# Designing a nanobody against a DUF3303 family protein

The target is a bacterial DUF3303 family protein: MLHMVITRHSPESCPGREGNESVHPCLTSMEEFMKQRGVGIVGRWADPPAHVNYMVLDAPNAHVIQELFMESGLFAYTVTDIRPILSMDEQP

The starting nanobody, numbered sequentially along its chain: QVQLVESGGGLVQAGGSLRLSCAASGRSISNLIVGWFRQAPGKERDIVAAIDWNGGYTYYADSVKGRFTISRDNAKNTVYLQMNSLKPEDTAVYYCNANSGNINGDEPYNSWGQGTQVTVSS

The two are predicted to dock like this:
């Protein structure tokens, strides 16, 4: 099932800001945990001036995605909105 | 706005136990994800444990599984970390984090405590 995953972070928590190195291992762990749980990444997009990232993930449900943010520790550096979505091109 | 205060740290011998508390004020934690992180000198801050809104999902880092237990008491607006069988490598400043985990479009929130020192002597 496809999900739109929108993450927001403060300028102070930005992964690109010097002093925020603790975010990088969390990002690496998130990608590894996605593979282990069979969560597919359909696409990822960044809006750096807005401090917002967008992902489309293929996961069984939104709770699995939230668990990945918890396990990776990313929940502490971002606020996440997870919405189930359907492809308009592939609907039955 | 939530304010978080960690307590319960201190000096303990290896094999001992400590119970950390993360007391929240200004907002109920009943809709928040709460996690414990730790940072040893010269290392990055690492996740230790996390608990979801109602306690239905808990996470533990491999290094603490079976020794540490995270729990929440929403009536006391507090999250605990029970640390048993402590080892010198558990020595760190322990931080609490609360996050809205905004699945349903609630107003986003994220806050860190100031930390409590845990020192485990051999």

Every structure and outcome here is a computed prediction, untested by experiment.

## Y57N+N99F+S100N

Compared with the starting nanobody, our first working design, Y57N+N99F+S100N shows a large loss of predicted affinity. Originally, Y57 in CDR2 hydrogen-bonds to target E71, N99 in CDR3 bonds to the backbone of target F75 and T78, and binder S100 grazes target V79. Phenylalanine cannot make those backbone bonds, a plausible cost, but the variant cannot be placed reliably enough to tell.

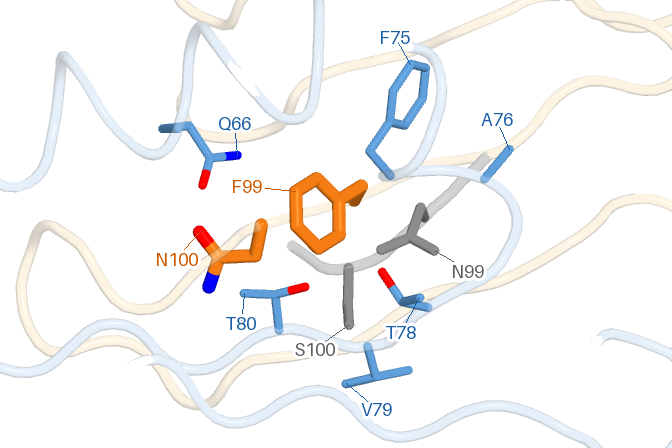
N99F and S100N near target F75, T78 and V79, with old side chains gray, new ones orange and target residues blue. Only one of the repeated predictions is pictured each time, with dashes for its possible hydrogen bonds; a bond that most other predictions lack is treated as absent in the text.

## Y59R+G101L+N110L

After Y59R+G101L+N110L, the binder is predicted to hold the target more loosely than the working design does. R59 in CDR2 gains hydrogen bonds to the backbone of target M70 and E71, and L101 in CDR3 reaches target Q66 and T80. However, binder L110 cannot keep asparagine's bond to the target A76 backbone, and framework R45 loses its bond to target S22. These losses may outweigh the gains.

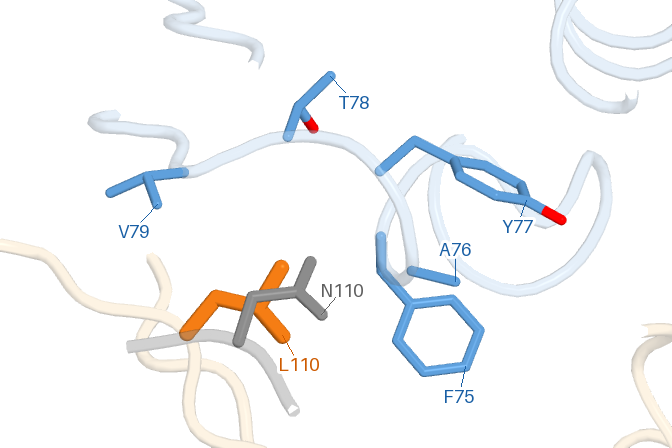
N110L beside target F75 through V79.

## G35L+D52P+N97S

In the G35L+D52P+N97S variant, predicted recognition of the target is poorer than in the working design. L35 in CDR1 now meets target G73 and F75, while binder P52 and S97 retain contact with target M70 and A76, respectively. Yet binder F37 loses target F75, and binder I33 loses target M70, suggesting that the added bulk displaces existing packing.

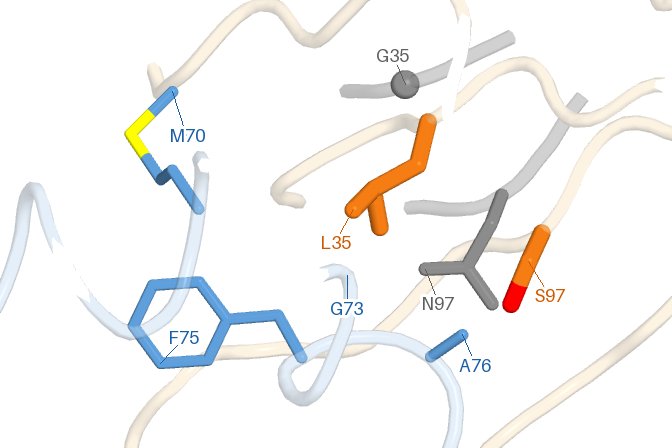
G35L and N97S with target M70, G73, F75 and A76.

## G35S+Y57L

With G35S+Y57L, predicted binding weakens sharply. Serine adds a polar group where binder G35 lies near the ring of target F75. Leucine lacks both the aromatic face that binder Y57 lays against target E67, M70 and E71 and its hydrogen-bonding hydroxyl. Either could matter, but no dependable model of the complex emerges.

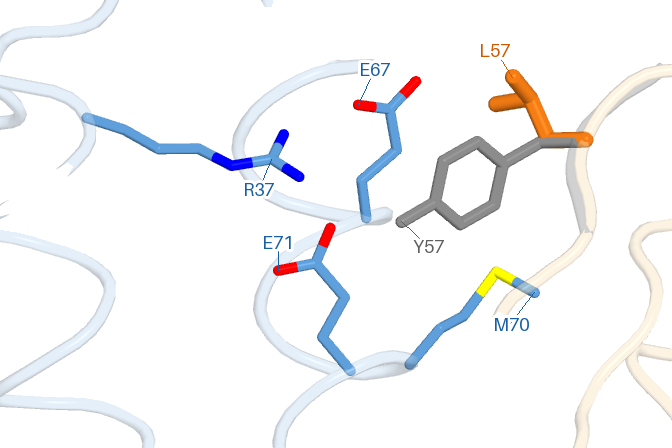
Y57L laid onto the working design's pose, near target E67, M70 and E71.

## Y57N+Y59F

Relative to the working design, the binder carrying Y57N+Y59F loses predicted affinity. Binder N57 hydrogen-bonds to target E67 but gives up tyrosine's packing and its bond to target E71. Binder F59 spreads across target E67, M70 and E71, apparently without making up for the missing ring on this helix.

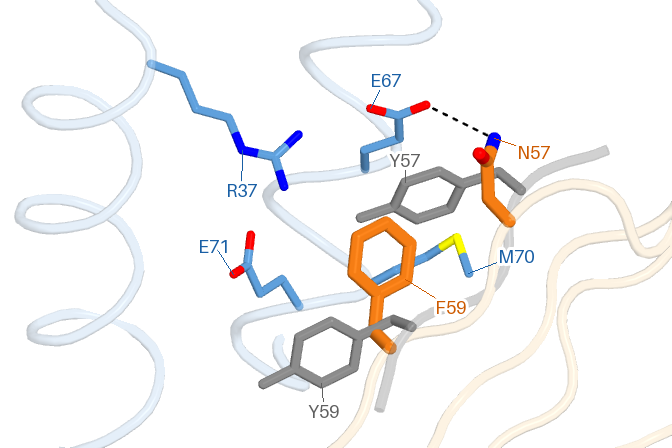
Y57N and Y59F against target E67, M70 and E71.

## I33T+Y59H+N99L

After I33T+Y59H+N99L, the modelled grip on the target is looser than the working design's. T33 in CDR1 still touches target M70 and F75, and binder H59 bonds to the target E71 backbone. Binder L99 exchanges asparagine's hydrogen bonds for nonpolar contact, while binder N110 loses its bond to target A76. Covering backbone groups without offering them polar partners is a likely penalty.

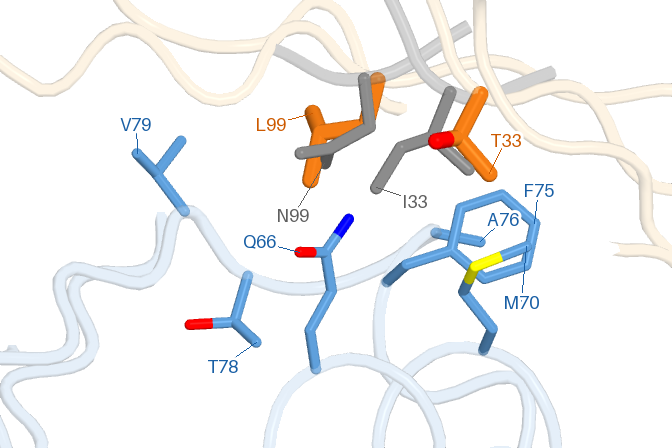
N99L and I33T with target M70, F75, T78 and V79.

## Y57R+Y59D

In the Y57R+Y59D variant, computed recognition falls below that of the working design. Binder R57 forms salt bridges with target E67 and E71, but also approaches the positive target R37. Binder D59 puts a negative charge beside target E71. Repulsion, together with the cost of stripping water from charges, may outweigh the salt bridges.

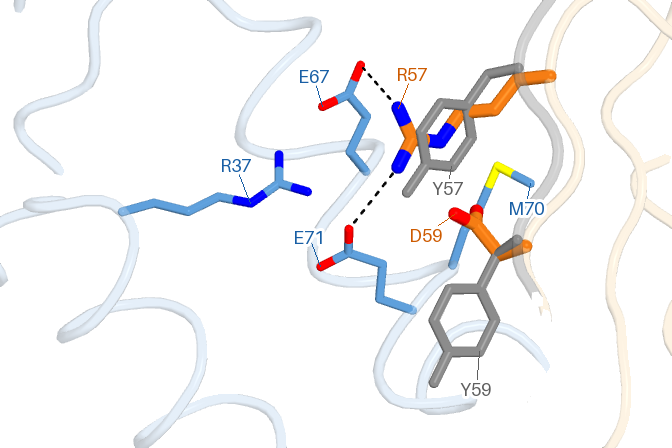
Y57R and Y59D among target R37, E67, M70 and E71.

## A50S+Y59A+N102S

With A50S+Y59A+N102S, predicted binding improves. S50 in CDR2 keeps alanine's contact with target F75 and adds packing against target M70 and a hydrogen bond to its backbone. Binder A59 still touches target E71, and S102 in CDR3 remains peripheral. The small, well-placed hydroxyl at binder position 50 is an appealing explanation, though it is not isolated. All three mutations enter the working design.

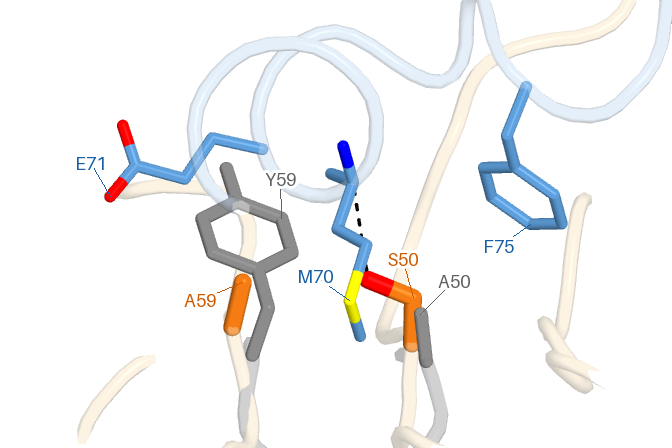
A50S and Y59A beside target M70, E71 and F75.

## I51W+Y57H

Against the new working design, I51W+Y57H shows a large drop in predicted affinity. Binder H57 keeps contact with target E67 but loses target M70 and the bond to target E71, perhaps through its shorter reach. W51 in CDR2 only skims target M70, as isoleucine does, so any harm from its bulk may arise within the nanobody.

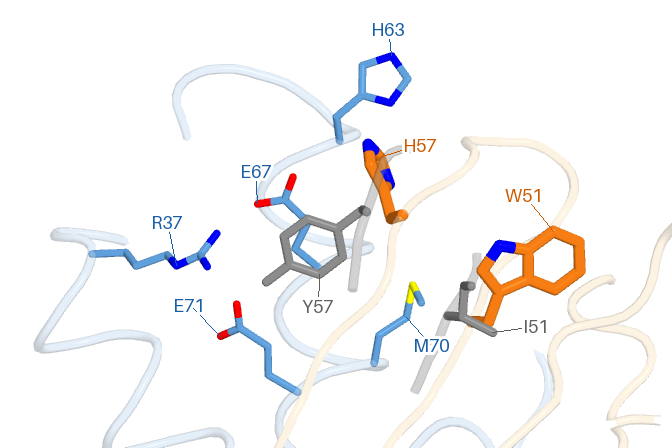
Y57H and I51W near target E67, M70 and E71.

## G35V+S100M+N110V

After G35V+S100M+N110V, the binder is expected to hold on far more loosely than the working design. Neither V35 nor M100 of the binder finds a lasting partner, and its V110 cannot bond to the target A76 backbone. Binder I103 gains a backbone bond to target T80, but binder F37 and S50 both lose target F75, suggesting disturbed packing around that ring.

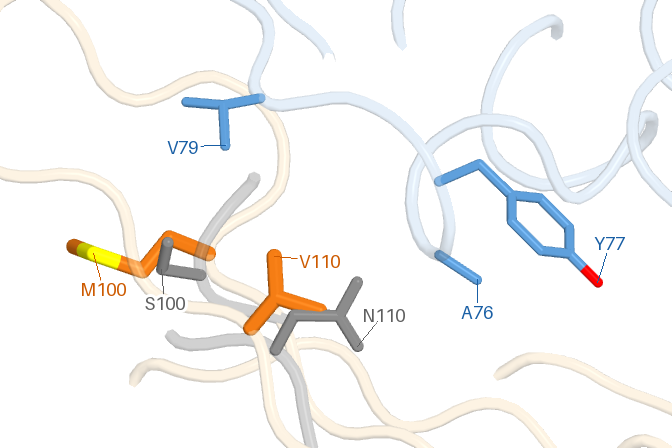
N110V and S100M with target A76, Y77 and V79.

## S50G+Y57F

In the S50G+Y57F variant, modelled recognition is poorer than in the working design. Each mutation removes a hydroxyl. Binder F57 still lies along the target helix but cannot bond to its E71, while binder G50 loses serine's packing and the bond to target M70. The polar contacts probably matter, although their separate contributions are unknown.

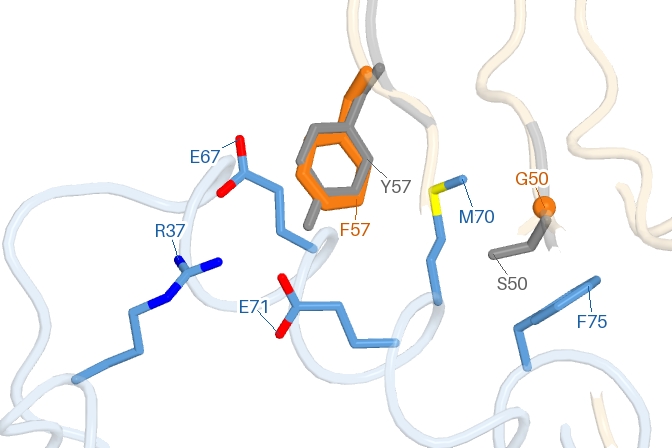
Y57F and S50G against target E67, M70, E71 and F75.

## I33A+S50A+S102N

With I33A+S50A+S102N, predicted binding weakens. Binder A33 touches target F75 but no longer reaches target M70. Of the two reversions, A50 forfeits the bond to the target M70 backbone and N102 stays marginal. Binder Y57 also loses its bond to target E71, so the hold on this helix seems to slacken at several points.

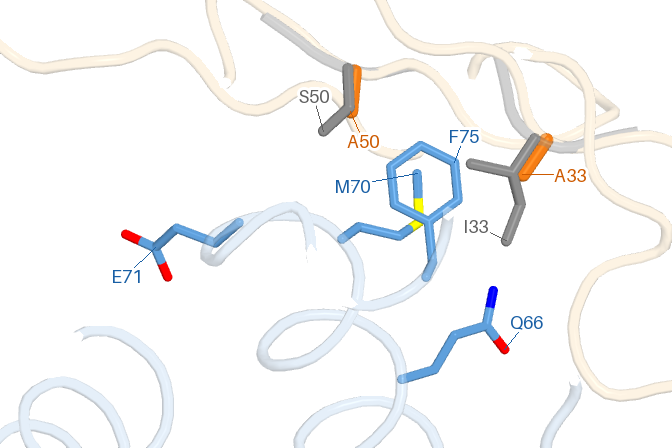
S50A and I33A near target M70, E71 and F75.

## I51W+A59V+P108M

Compared with the working design, I51W+A59V+P108M shows a steep loss of computed affinity. Binder V59 adds contact with target M70, M108 in CDR3 meets target V79 as proline does, and binder W51 again hardly engages. Hydrogen bonds disappear from binder S50 to target M70 and from binder E44 to target S22. Both variants containing I51W fare very poorly, which casts suspicion on it without proving it responsible.

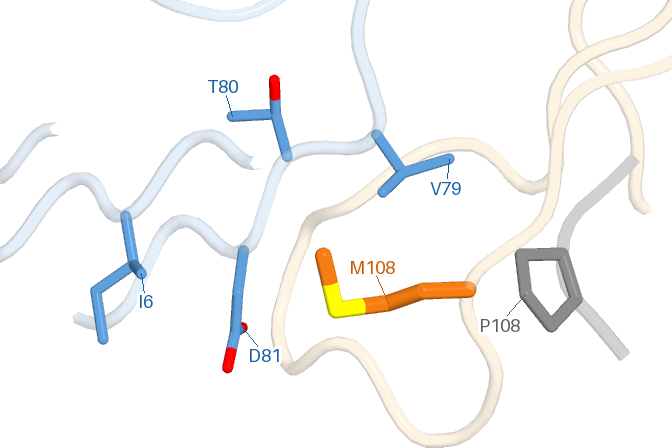
P108M beside target I6, V79, T80 and D81.

## D52I+Y57N+N110Y

After D52I+Y57N+N110Y, the binder is predicted to hold on about as tightly as the working design, which is retained. Binder I52 preserves contact with target M70, whereas binder N57 nearly lets go of the helix. Binder Y110 bonds to the backbone of target S10 and Y77 and rests against target S13, A76, Y77 and T78. A gain in CDR3 may be offsetting a loss in CDR2.

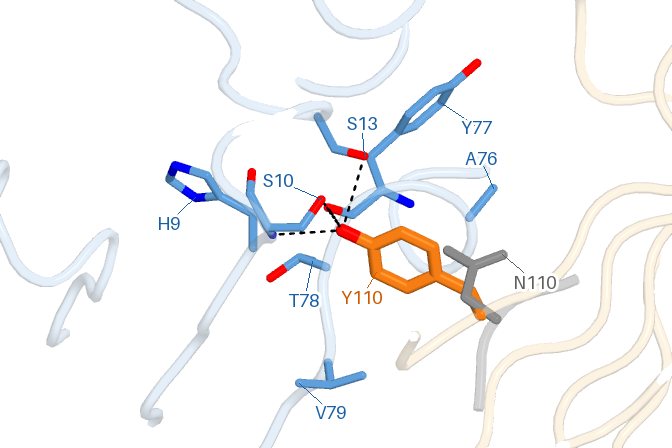
N110Y among target S10, S13, A76, Y77 and T78.

## W53Q+G101M

In the W53Q+G101M variant, predicted recognition improves over the working design. Q53 in CDR2 hydrogen-bonds to target Q66, where tryptophan has no persistent contact. Binder M101 replaces a glancing glycine contact with packing against target Q66, F69, F75, T80 and I82, and binder S102 pairs its backbone with that of target T80. Flexible methionine plausibly suits this largely nonpolar patch between helix and strand. Both mutations are carried forward.

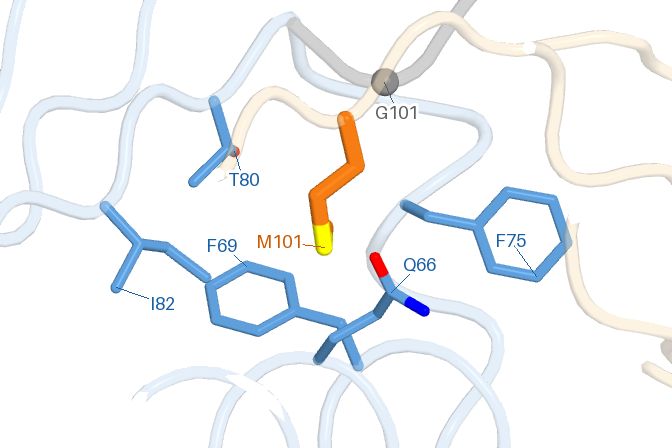
G101M with target Q66, F69, F75, T80 and I82.

## I33F+M101W+N104W

With I33F+M101W+N104W, modelled binding weakens greatly. Binder F33 and W101 touch the same target residues as their predecessors, while W104 in CDR3 loses even asparagine's light touch on target R83. Binder Q53 and S102 lose their bonds to target Q66 and T80, respectively. The larger rings may prop the surfaces apart enough to break these bonds.

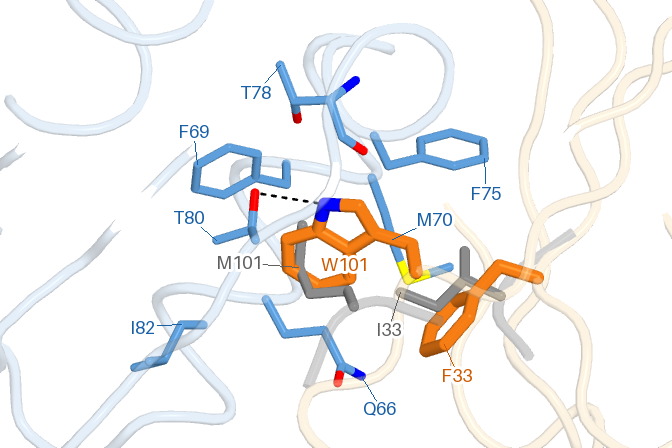
M101W and I33F near target Q66, F69, M70, F75 and T80.

## S28T+N54S+P108Y

Relative to the working design, the binder carrying S28T+N54S+P108Y gains predicted affinity. Binder Y108 keeps proline's contact with target V79, extends to target strand residues R8 and H9, and bonds to the target S10 backbone. The backbone of binder N104 gains bonds to target D81 and I82, although binder M101 slips off target I82. Positions 28 in CDR1 and 54 in CDR2 make no stable contact before or after, so tyrosine is the likeliest contributor, though untested alone. All three mutations are kept.

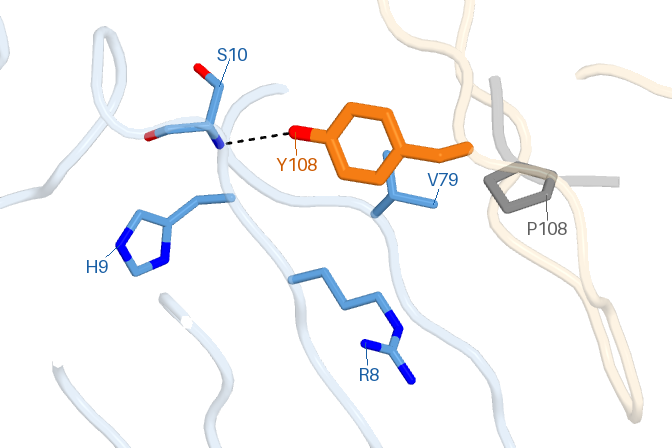
P108Y beside target R8, H9, S10 and V79.

## I33P+N99D+N110Y

After I33P+N99D+N110Y, the predicted hold is far looser than the working design's. Binder P33 loses target Q66, and binder D99 loses the backbone bonds to target F75 and T78, probably because aspartate lacks asparagine's hydrogen-bond donor. The nanobody shifts, and its M101 leaves target Q66, F69 and F75. Binder Y110 now finds no steady partner, so its earlier contacts appear to depend on context.

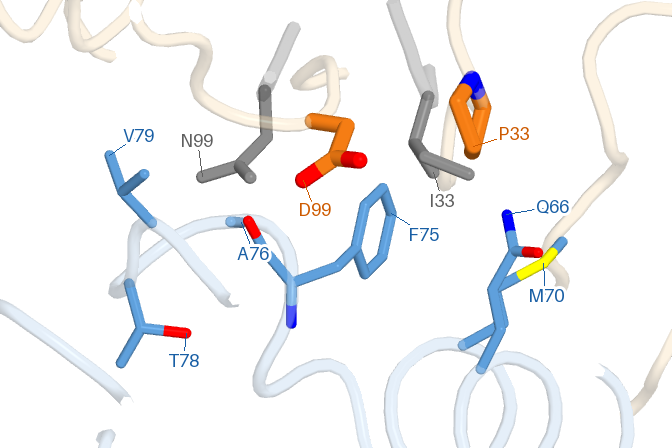
I33P and N99D with target Q66, M70, F75 and T78.

## The resulting design and what the target wants

The best design carries S28T+A50S+W53Q+N54S+Y59A+G101M+N102S+P108Y. Its interface is modelled with confidence, and its predicted binding is far better than the starting nanobody's.

Its sequence is: QVQLVESGGGLVQAGGSLRLSCAASGRTISNLIVGWFRQAPGKERDIVASIDQSGGYTAYADSVKGRFTISRDNAKNTVYLQMNSLKPEDTAVYYCNANSMSINGDEYYNSWGQGTQVTVSS

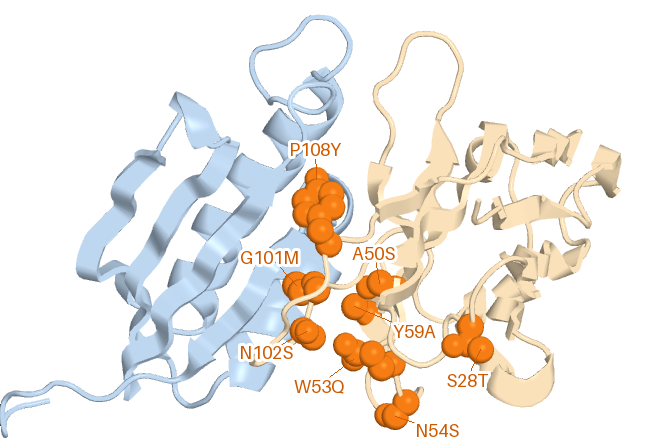
The whole final complex, with the target pale blue, the binder pale orange and side chains that differ from the start as orange spheres.

The predictions favor a snug fit around target M70, F75 and A76, although the mutations come in groups and each preference is an inference. On the binder, this means medium-sized, nonpolar I33, a small hydroxyl at S50, the ring and hydroxyl of Y57, and little bulk at G35 and A59. Framework F37, I47 and W112 complete the packing on this helical surface.

They also favor polar partners for the target's exposed backbone. Binder N99 and N110 supply amides, with tyrosine a possible alternative at 110, while the CDR3 backbone at 102, 104 and 105 bonds along the target strand from T80 to R83. Flexible, nonpolar M101 and aromatic, hydrogen-bonding Y108 extend the binder's footprint.

The predictions disfavor combinations that replace binder I33, G35 or N99, put tryptophan at 51 or 101, or introduce charges at 57 and 59 beside like charges on the target. Replacing binder Y57 is tolerated only alongside substantial new contacts elsewhere. Extra packing looks most useful when it preserves the main hydrogen bonds already in place.